# Redesigning a minibinder against a DUF302 protein

The target is a DUF302 domain-containing protein from Gammaproteobacteria.

Target sequence: MSRRYGSLVSWVALSCLAMSAAEAEIVTQTLEGGFEEVSESVRAAIVGKGINIAHVLESGDMLHRTGPAYGYEEDIYSQALTYQFCSAKLSHQLARFNPEHIVLCPFTIAVYRVVGDEEGSVRVSYSIPEGSEGSESISTAIGELLQSIIEDASW

The starting design, an 89-residue helical minibinder: DDREFREIERLLDEMLRILRRIAERGEMSREEFFRMYRMFLRLRELFQDIKGRISPANRRRYRRALRKAKRYIRMFRRLFRRFFRREPA

The site on the target is mostly helical. Its Ala44, Ala45, Val47 and Gly48 form a nonpolar patch beside the polar Glu37, Glu40, Ser41 and Arg43. The target's Glu151, Asp152 and Ala153, with loop residues Gly50, Asn52 and Trp155, complete the surface.

All structures and binding outcomes here are computed, not measured. Each step mutates the incumbent, meaning the best binder so far. Residues belong to the binder unless marked as the target's.

## Step 1: F80Q

Problem: Phe80, in helix 3, rests against target Arg43 and Ala44. True or false: F80Q would outperform the incumbent.

Solution: False, it is predicted to underperform badly, with no reliable bound structure. A polar amide probably cannot reproduce the fit of the phenyl ring. The starting design remains the incumbent.

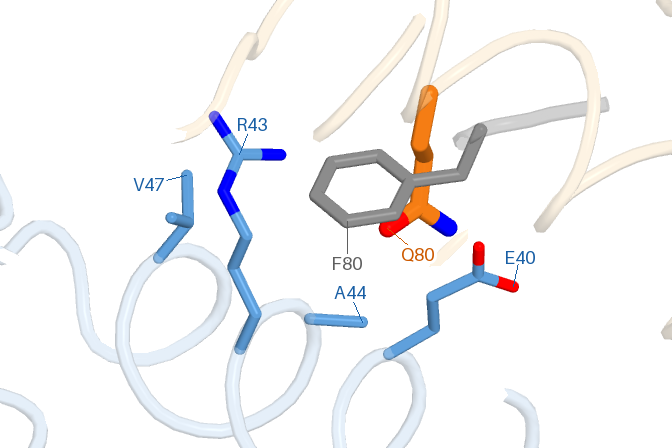
F80Q, with the old side chain in gray, the new one in orange, and target Glu40, Arg43, Ala44 and Val47 in blue. In every panel, a dashed line is a polar contact in that particular model; the text goes by what most predictions agree on, which may be fewer bonds.

## Step 2: F33Y, R77W, F84M, E87L

Problem: Phe33 in helix 2 covers target Ala44, Val47 and Gly48, while Arg77 in helix 3 hydrogen-bonds to target Ser41. In the tail, Phe84 meets target Val47 and Glu87 grazes target Asn52. What is the likely effect of these mutations?

Solution: Likely a large loss in binding, so the incumbent stays. No convincing complex emerges, and this step cannot divide the blame.

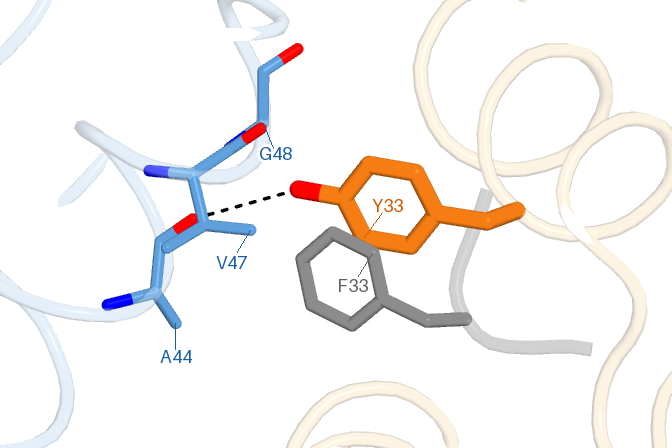
F33Y beside target Ala44, Val47 and Gly48.

## Step 3: R30L, F80Y, R86K, A89M

Problem: Arg30 in helix 2 and the terminal Ala89 brush target Asn52 and Ala54, respectively. Phe80 leans on target Arg43, whose positive charge lies near that of Arg86 in the tail. In brief, what effect is expected?

Solution: Binding is expected to diminish sharply, and the variant, lacking a dependable pose, is dropped. Tyrosine's hydroxyl may be unwelcome at position 80, though its effect is not isolated.

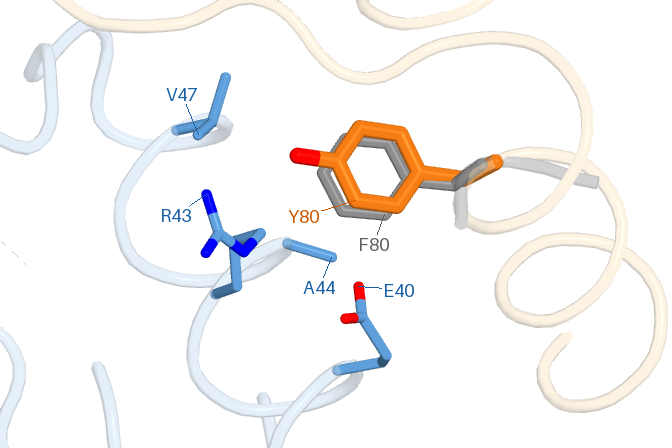
F80Y beside target Glu40, Arg43, Ala44 and Val47.

## Step 4: R44D, I73T, R74Q, F80N

Problem: Arg44 in helix 2 forms a salt bridge with target Asp152. In helix 3, Ile73 contacts target Trp155, Arg74 skims target Glu37, and Phe80 covers target Arg43 and Ala44. Could these mutations tighten the hold?

Solution: No, the predicted hold is far looser, with no settled placement, and the incumbent stands. Asp44 plausibly repels target Asp152, while the mutations at 73 and 80 remove nonpolar surface.

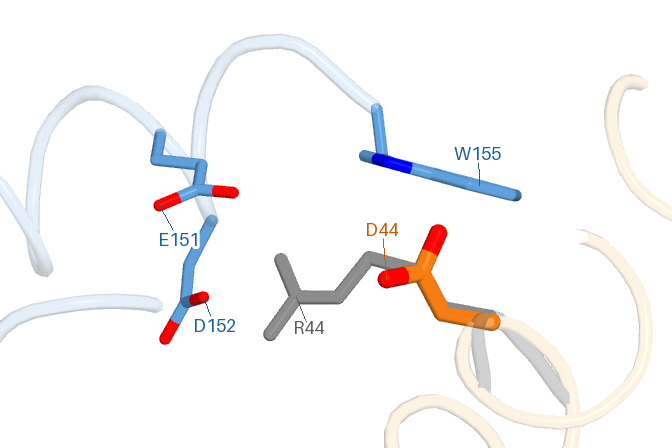
R44D, overlaid on the incumbent's pose, with target Glu151, Asp152 and Trp155.

## Step 5: F47Y, R81H, R86I, E87A

Problem: Phe47 in helix 2 touches target Trp155. Arg81 in helix 3 pairs with target Glu36 and lies against target Glu40. Arg86 and Glu87 sit near target Arg43 and Asn52, respectively. Do these mutations raise, lower or preserve binding?

Solution: They lower predicted binding and are discarded. Tyr47 still touches target Trp155, and His81 hydrogen-bonds to target Glu40 but makes no salt bridge. Ile86 only grazes target Val47 and Asn52, and Ala87 has no lasting contact. Removing the like-charge pairing at 86 apparently fails to offset the other changes.

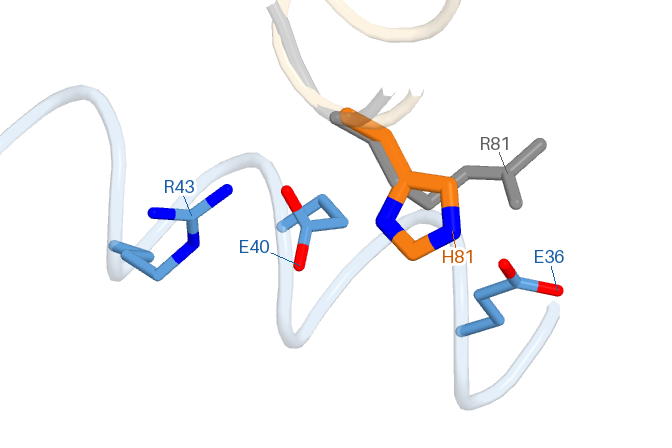
R81H beside target Glu36, Glu40 and Arg43.

## Step 6: F34Q, R44K, R77K, R81K

Problem: Phe34 in helix 2 lies over target Gly48 and Gly50. Arg44 and Arg81 pair with target Asp152 and Glu36, respectively, and Arg77 bonds to the backbone of target Asp152 and Trp155. Is binding up, down or flat afterward?

Solution: Down, by prediction, so the incumbent stays. Gln34 hydrogen-bonds to the backbone of target Val47. Lys44 trades its salt bridge for backbone bonds to target Glu151, Asp152 and Ser154. Lys77 loses its backbone bonds and pairs with target Glu37, while Lys81 retains its salt bridge.

Elsewhere, Tyr37 gains contact with target Ala44 but loses its hydrogen bond to target Asp152, which Leu41 now touches. Lysine may preserve charge without arginine's bonding geometry, though losing the ring at 34 could also matter.

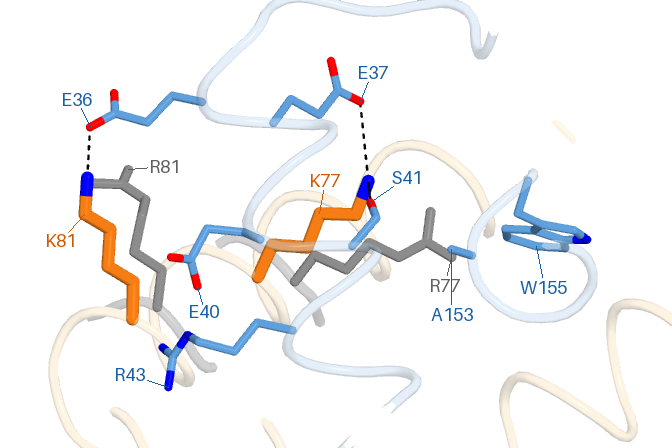
R77K and R81K among target residues including Glu36, Glu37, Glu40, Ser41 and Trp155.

## Step 7: F33V, F47L, R74Y, E87L

Problem: Phe33 covers the target's nonpolar patch and Phe47 meets target Trp155, while Arg74 and Glu87 make only glancing contacts. True or false: this variant would beat the incumbent.

Solution: False, it is predicted to fall far behind, without a credible docking arrangement. Replacing both aromatic rings with smaller side chains may leave gaps in the packing.

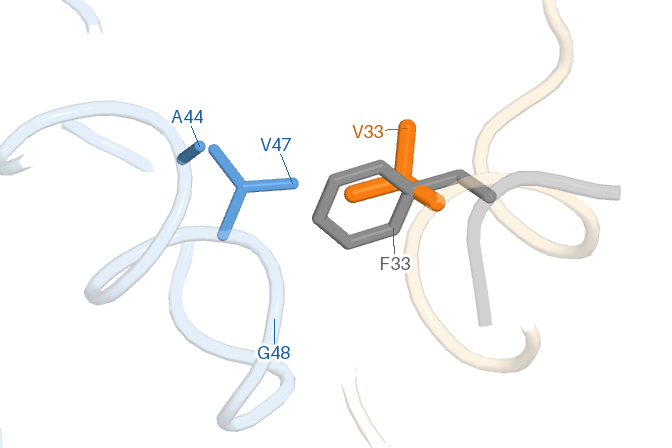
F33V beside target Ala44, Val47 and Gly48.

## Step 8: R44K, F47L, R74D, F80P

Problem: Arg44 and Phe47 both touch target Trp155, Arg74 brushes target Glu37, and Phe80 meets target Arg43 and Ala44. What is the likely effect of these mutations?

Solution: Likely a severe loss in binding. The variant cannot be placed reliably and is set aside. Proline removes the aromatic ring and may distort helix 3, while Asp74 could repel target Glu37.

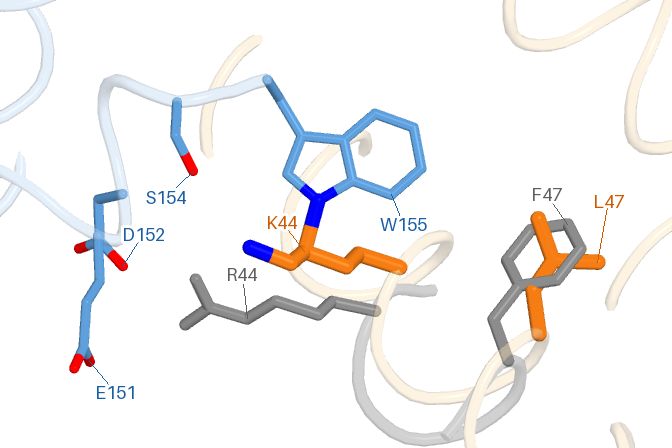
R44K and F47L beside target Glu151, Asp152, Ser154 and Trp155.

## Step 9: F80I

Problem: F80I puts a branched hydrocarbon where Phe80 meets target Arg43 and Ala44. What should happen to binding?

Solution: It is expected to diminish greatly, leaving no trustworthy complex, so Phe80 stays. Hydrophobicity alone seems insufficient here, and the ring's reach and flatness probably matter.

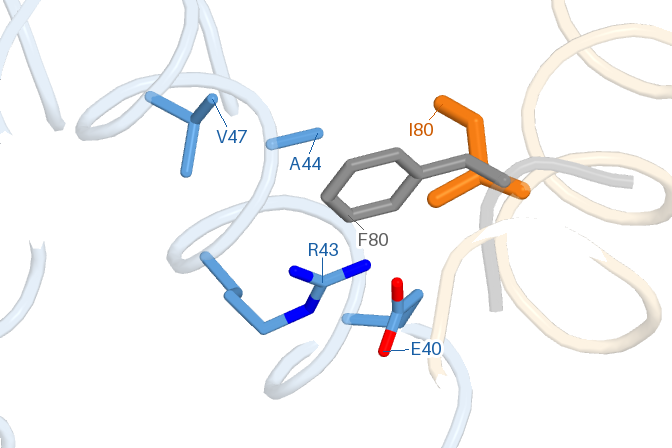
F80I beside target Glu40, Arg43, Ala44 and Val47.

## Step 10: R77A

Problem: Arg77 hydrogen-bonds to target Ser41 and to the backbone of target Asp152 and Trp155. Could R77A give a tighter hold?

Solution: No, the modelled hold is much looser and the pose uncertain, so Arg77 is retained. Its long side chain probably anchors the binder to two stretches of the target at once, through bonds a methyl group cannot make.

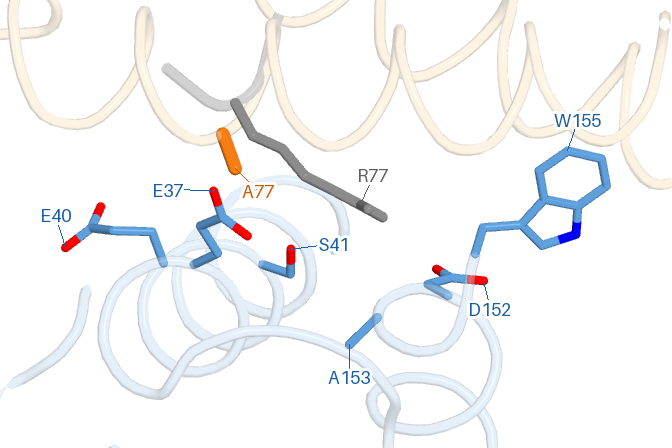
R77A among target residues including Ser41, Asp152 and Trp155.

## Step 11: F33Y

Problem: Consider F33Y alone, which adds a hydroxyl to the ring covering target Ala44, Val47 and Gly48. Does it raise, lower or preserve binding?

Solution: It lowers predicted binding steeply, with no clear binding mode, and is rejected. The patch probably offers the hydroxyl little room or no good partner. This mutation alone could account for the loss in step 2.

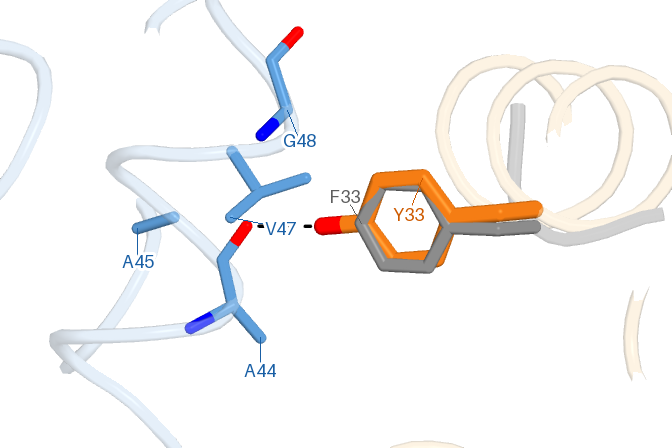
F33Y beside target Ala44, Ala45, Val47 and Gly48.

## Step 12: Y37S

Problem: Tyr37, in helix 2, lies against target Ala45, Gly48 and Asp152, hydrogen-bonding to the last. Up, down or flat: where does binding go after Y37S?

Solution: Far down in the prediction, with no well-defined complex, so Tyr37 stays. Serine has a hydroxyl too, but is presumably too short to reach the aspartate or fill the ring's space.

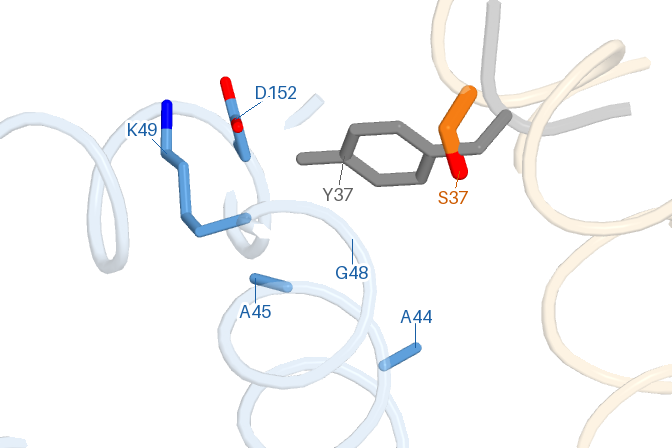
Y37S beside target Ala44, Ala45, Gly48, Lys49 and Asp152.

## Step 13: F47L, R77V, R81Q, E87Q

Problem: Phe47 and Arg77 both engage target Trp155, Arg81 pairs with target Glu36, and Glu87 skims target Asn52. True or false: this variant would bind better than the incumbent.

Solution: False, it is computed to bind far worse, finds no reliable position and is dropped. Valine cannot make Arg77's side-chain hydrogen bonds, a plausible cause given step 10, though the other mutations may contribute.

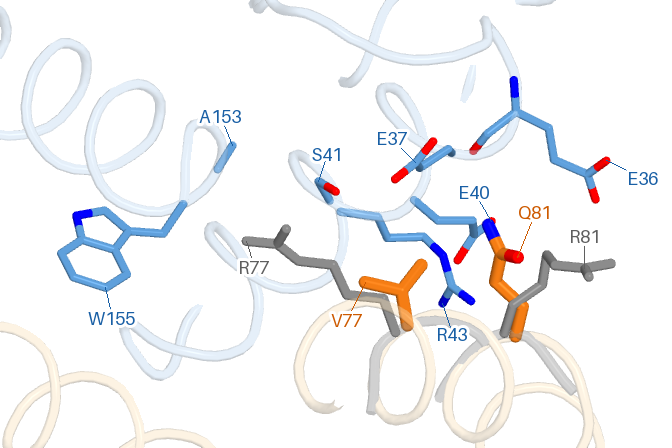
R77V and R81Q, overlaid on the incumbent's pose, with target residues including Glu36, Glu40, Ser41 and Trp155.

## Step 14: F47H, I73P, F80D, A89R

Problem: Phe47 and Ile73 press against target Trp155, Phe80 covers target Arg43 and Ala44, and Ala89 just reaches target Ala54. What are these mutations likely to do?

Solution: A large loss in binding is predicted, with the placement unresolved, and the incumbent holds. Proline may disrupt helix 3, and aspartate is probably a poor substitute for a phenyl ring, even near target Arg43.

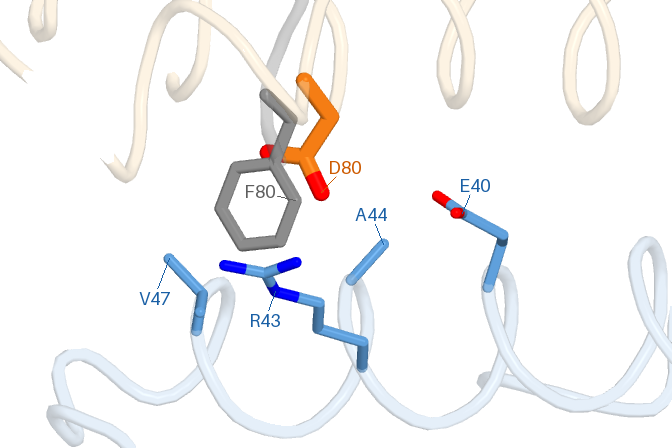
F80D beside target Glu40, Arg43, Ala44 and Val47.

## Step 15: R44M

Problem: Arg44 forms a salt bridge with target Asp152 and rests on target Trp155. Methionine is also long, but uncharged. Briefly, what is the expected effect of R44M?

Solution: Binding is expected to fall sharply, without a convincing pose, so Arg44 stays. Packing alone seems inadequate, which suggests that this position needs a positive, hydrogen-bonding tip.

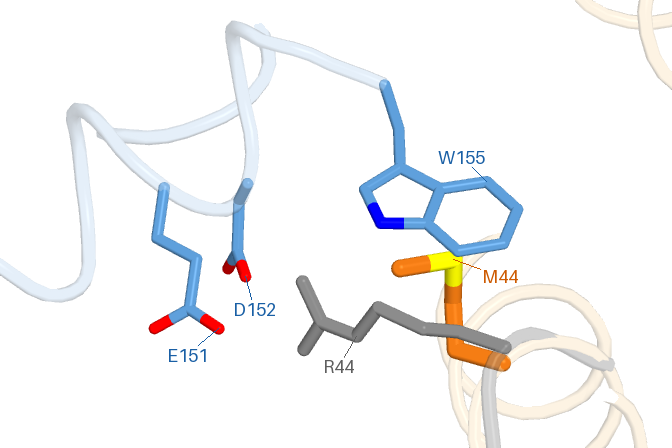
R44M, overlaid on the incumbent's pose, with target Glu151, Asp152 and Trp155.

## Step 16: R61E

Problem: Arg61, in helix 3, makes no consistent contact with the target. Could reversing its charge with R61E tighten the hold?

Solution: Yes, the predicted hold is tighter, and this variant becomes the incumbent. Glu61 also stays clear of the target, but Leu66 now meets target Trp155, and Arg86 no longer sits close to target Arg43. The effect is presumably indirect, since no contact at position 61 explains it.

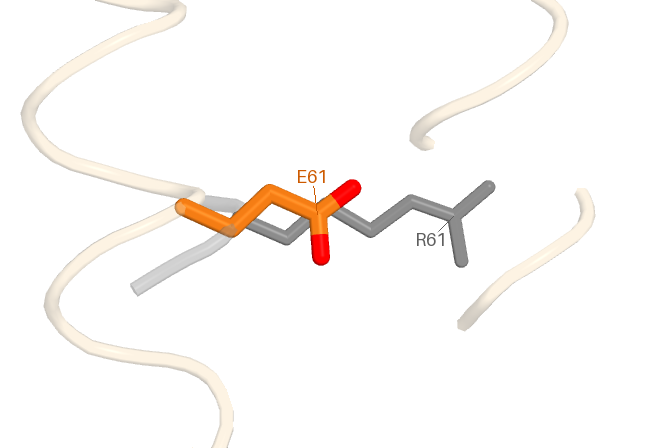
R61E, with no target residue near enough to draw.

## Step 17: F5L, L43I, R81A, F84Y

Problem: In the incumbent carrying R61E, Phe5 in helix 1 and Leu43 in helix 2 have no lasting target contacts. Arg81 forms salt bridges with target Glu36 and Glu40, and Phe84 touches target Val47. Do these mutations raise, lower or preserve binding?

Solution: They raise predicted binding, and all are kept. Leu5 remains away from the target, and Ile43 grazes target Trp155. Ala81 touches target Glu40 without the salt bridges, while Tyr84 stays on target Val47, now joined by Phe34. Better packing around that valine may help, but no single mutation can be credited.

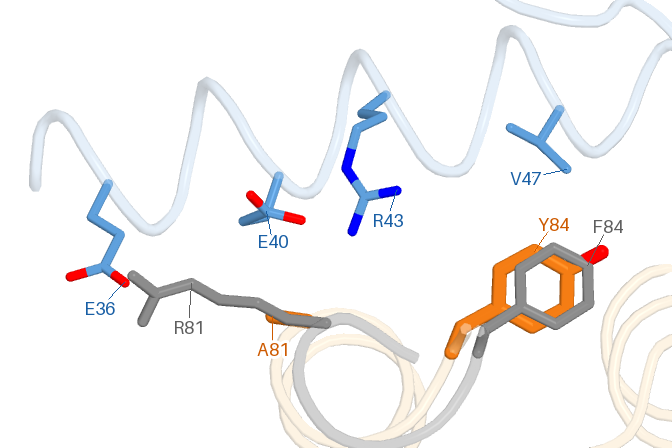
R81A and F84Y beside target Glu36, Glu40, Arg43 and Val47.

## What this target wants from a binder

The best design carries F5L, L43I, R61E, R81A and F84Y, and is predicted to bind far better than the start, with a confidently modelled interface.

Final sequence: DDRELREIERLLDEMLRILRRIAERGEMSREEFFRMYRMFLRIRELFQDIKGRISPANRREYRRALRKAKRYIRMFRRLFARFYRREPA

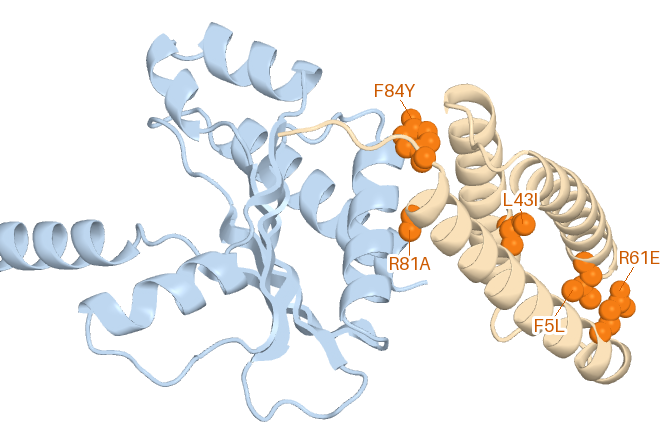
The final complex, with the target in pale blue, the binder in pale orange, and side chains that differ from the start as orange spheres.

The predictions favor aromatic rings over the target's patch from Ala44 to Gly48. Single mutations support phenylalanine at binder positions 33 and 80, and tyrosine at 37, where it also bonds to target Asp152. Phe34 and Tyr84 extend this cover.

They also favor arginine at 44, for its salt bridge to target Asp152, and at 77, for reaching both target Ser41 and the backbone of target Asp152. Around target Trp155, the final binder gathers Phe40, Phe47, Leu66, Ala69 and Ile73, along with Arg44 and Lys70. This suggests a preference for largely nonpolar packing there, although the evidence is less direct.

The models disfavor shrinking the central rings, adding a hydroxyl at 33, or putting uncharged residues at 44 or 77. Proline in helix 3 also looks risky, though it appears only alongside other mutations. The salt bridges at 81 seem dispensable, at least in the final combination, and Arg86 is tolerated near target Arg43, where it sits again in the final model. The predicted gains come from changes at the edge of the interface or away from it, with the central rings and arginines intact.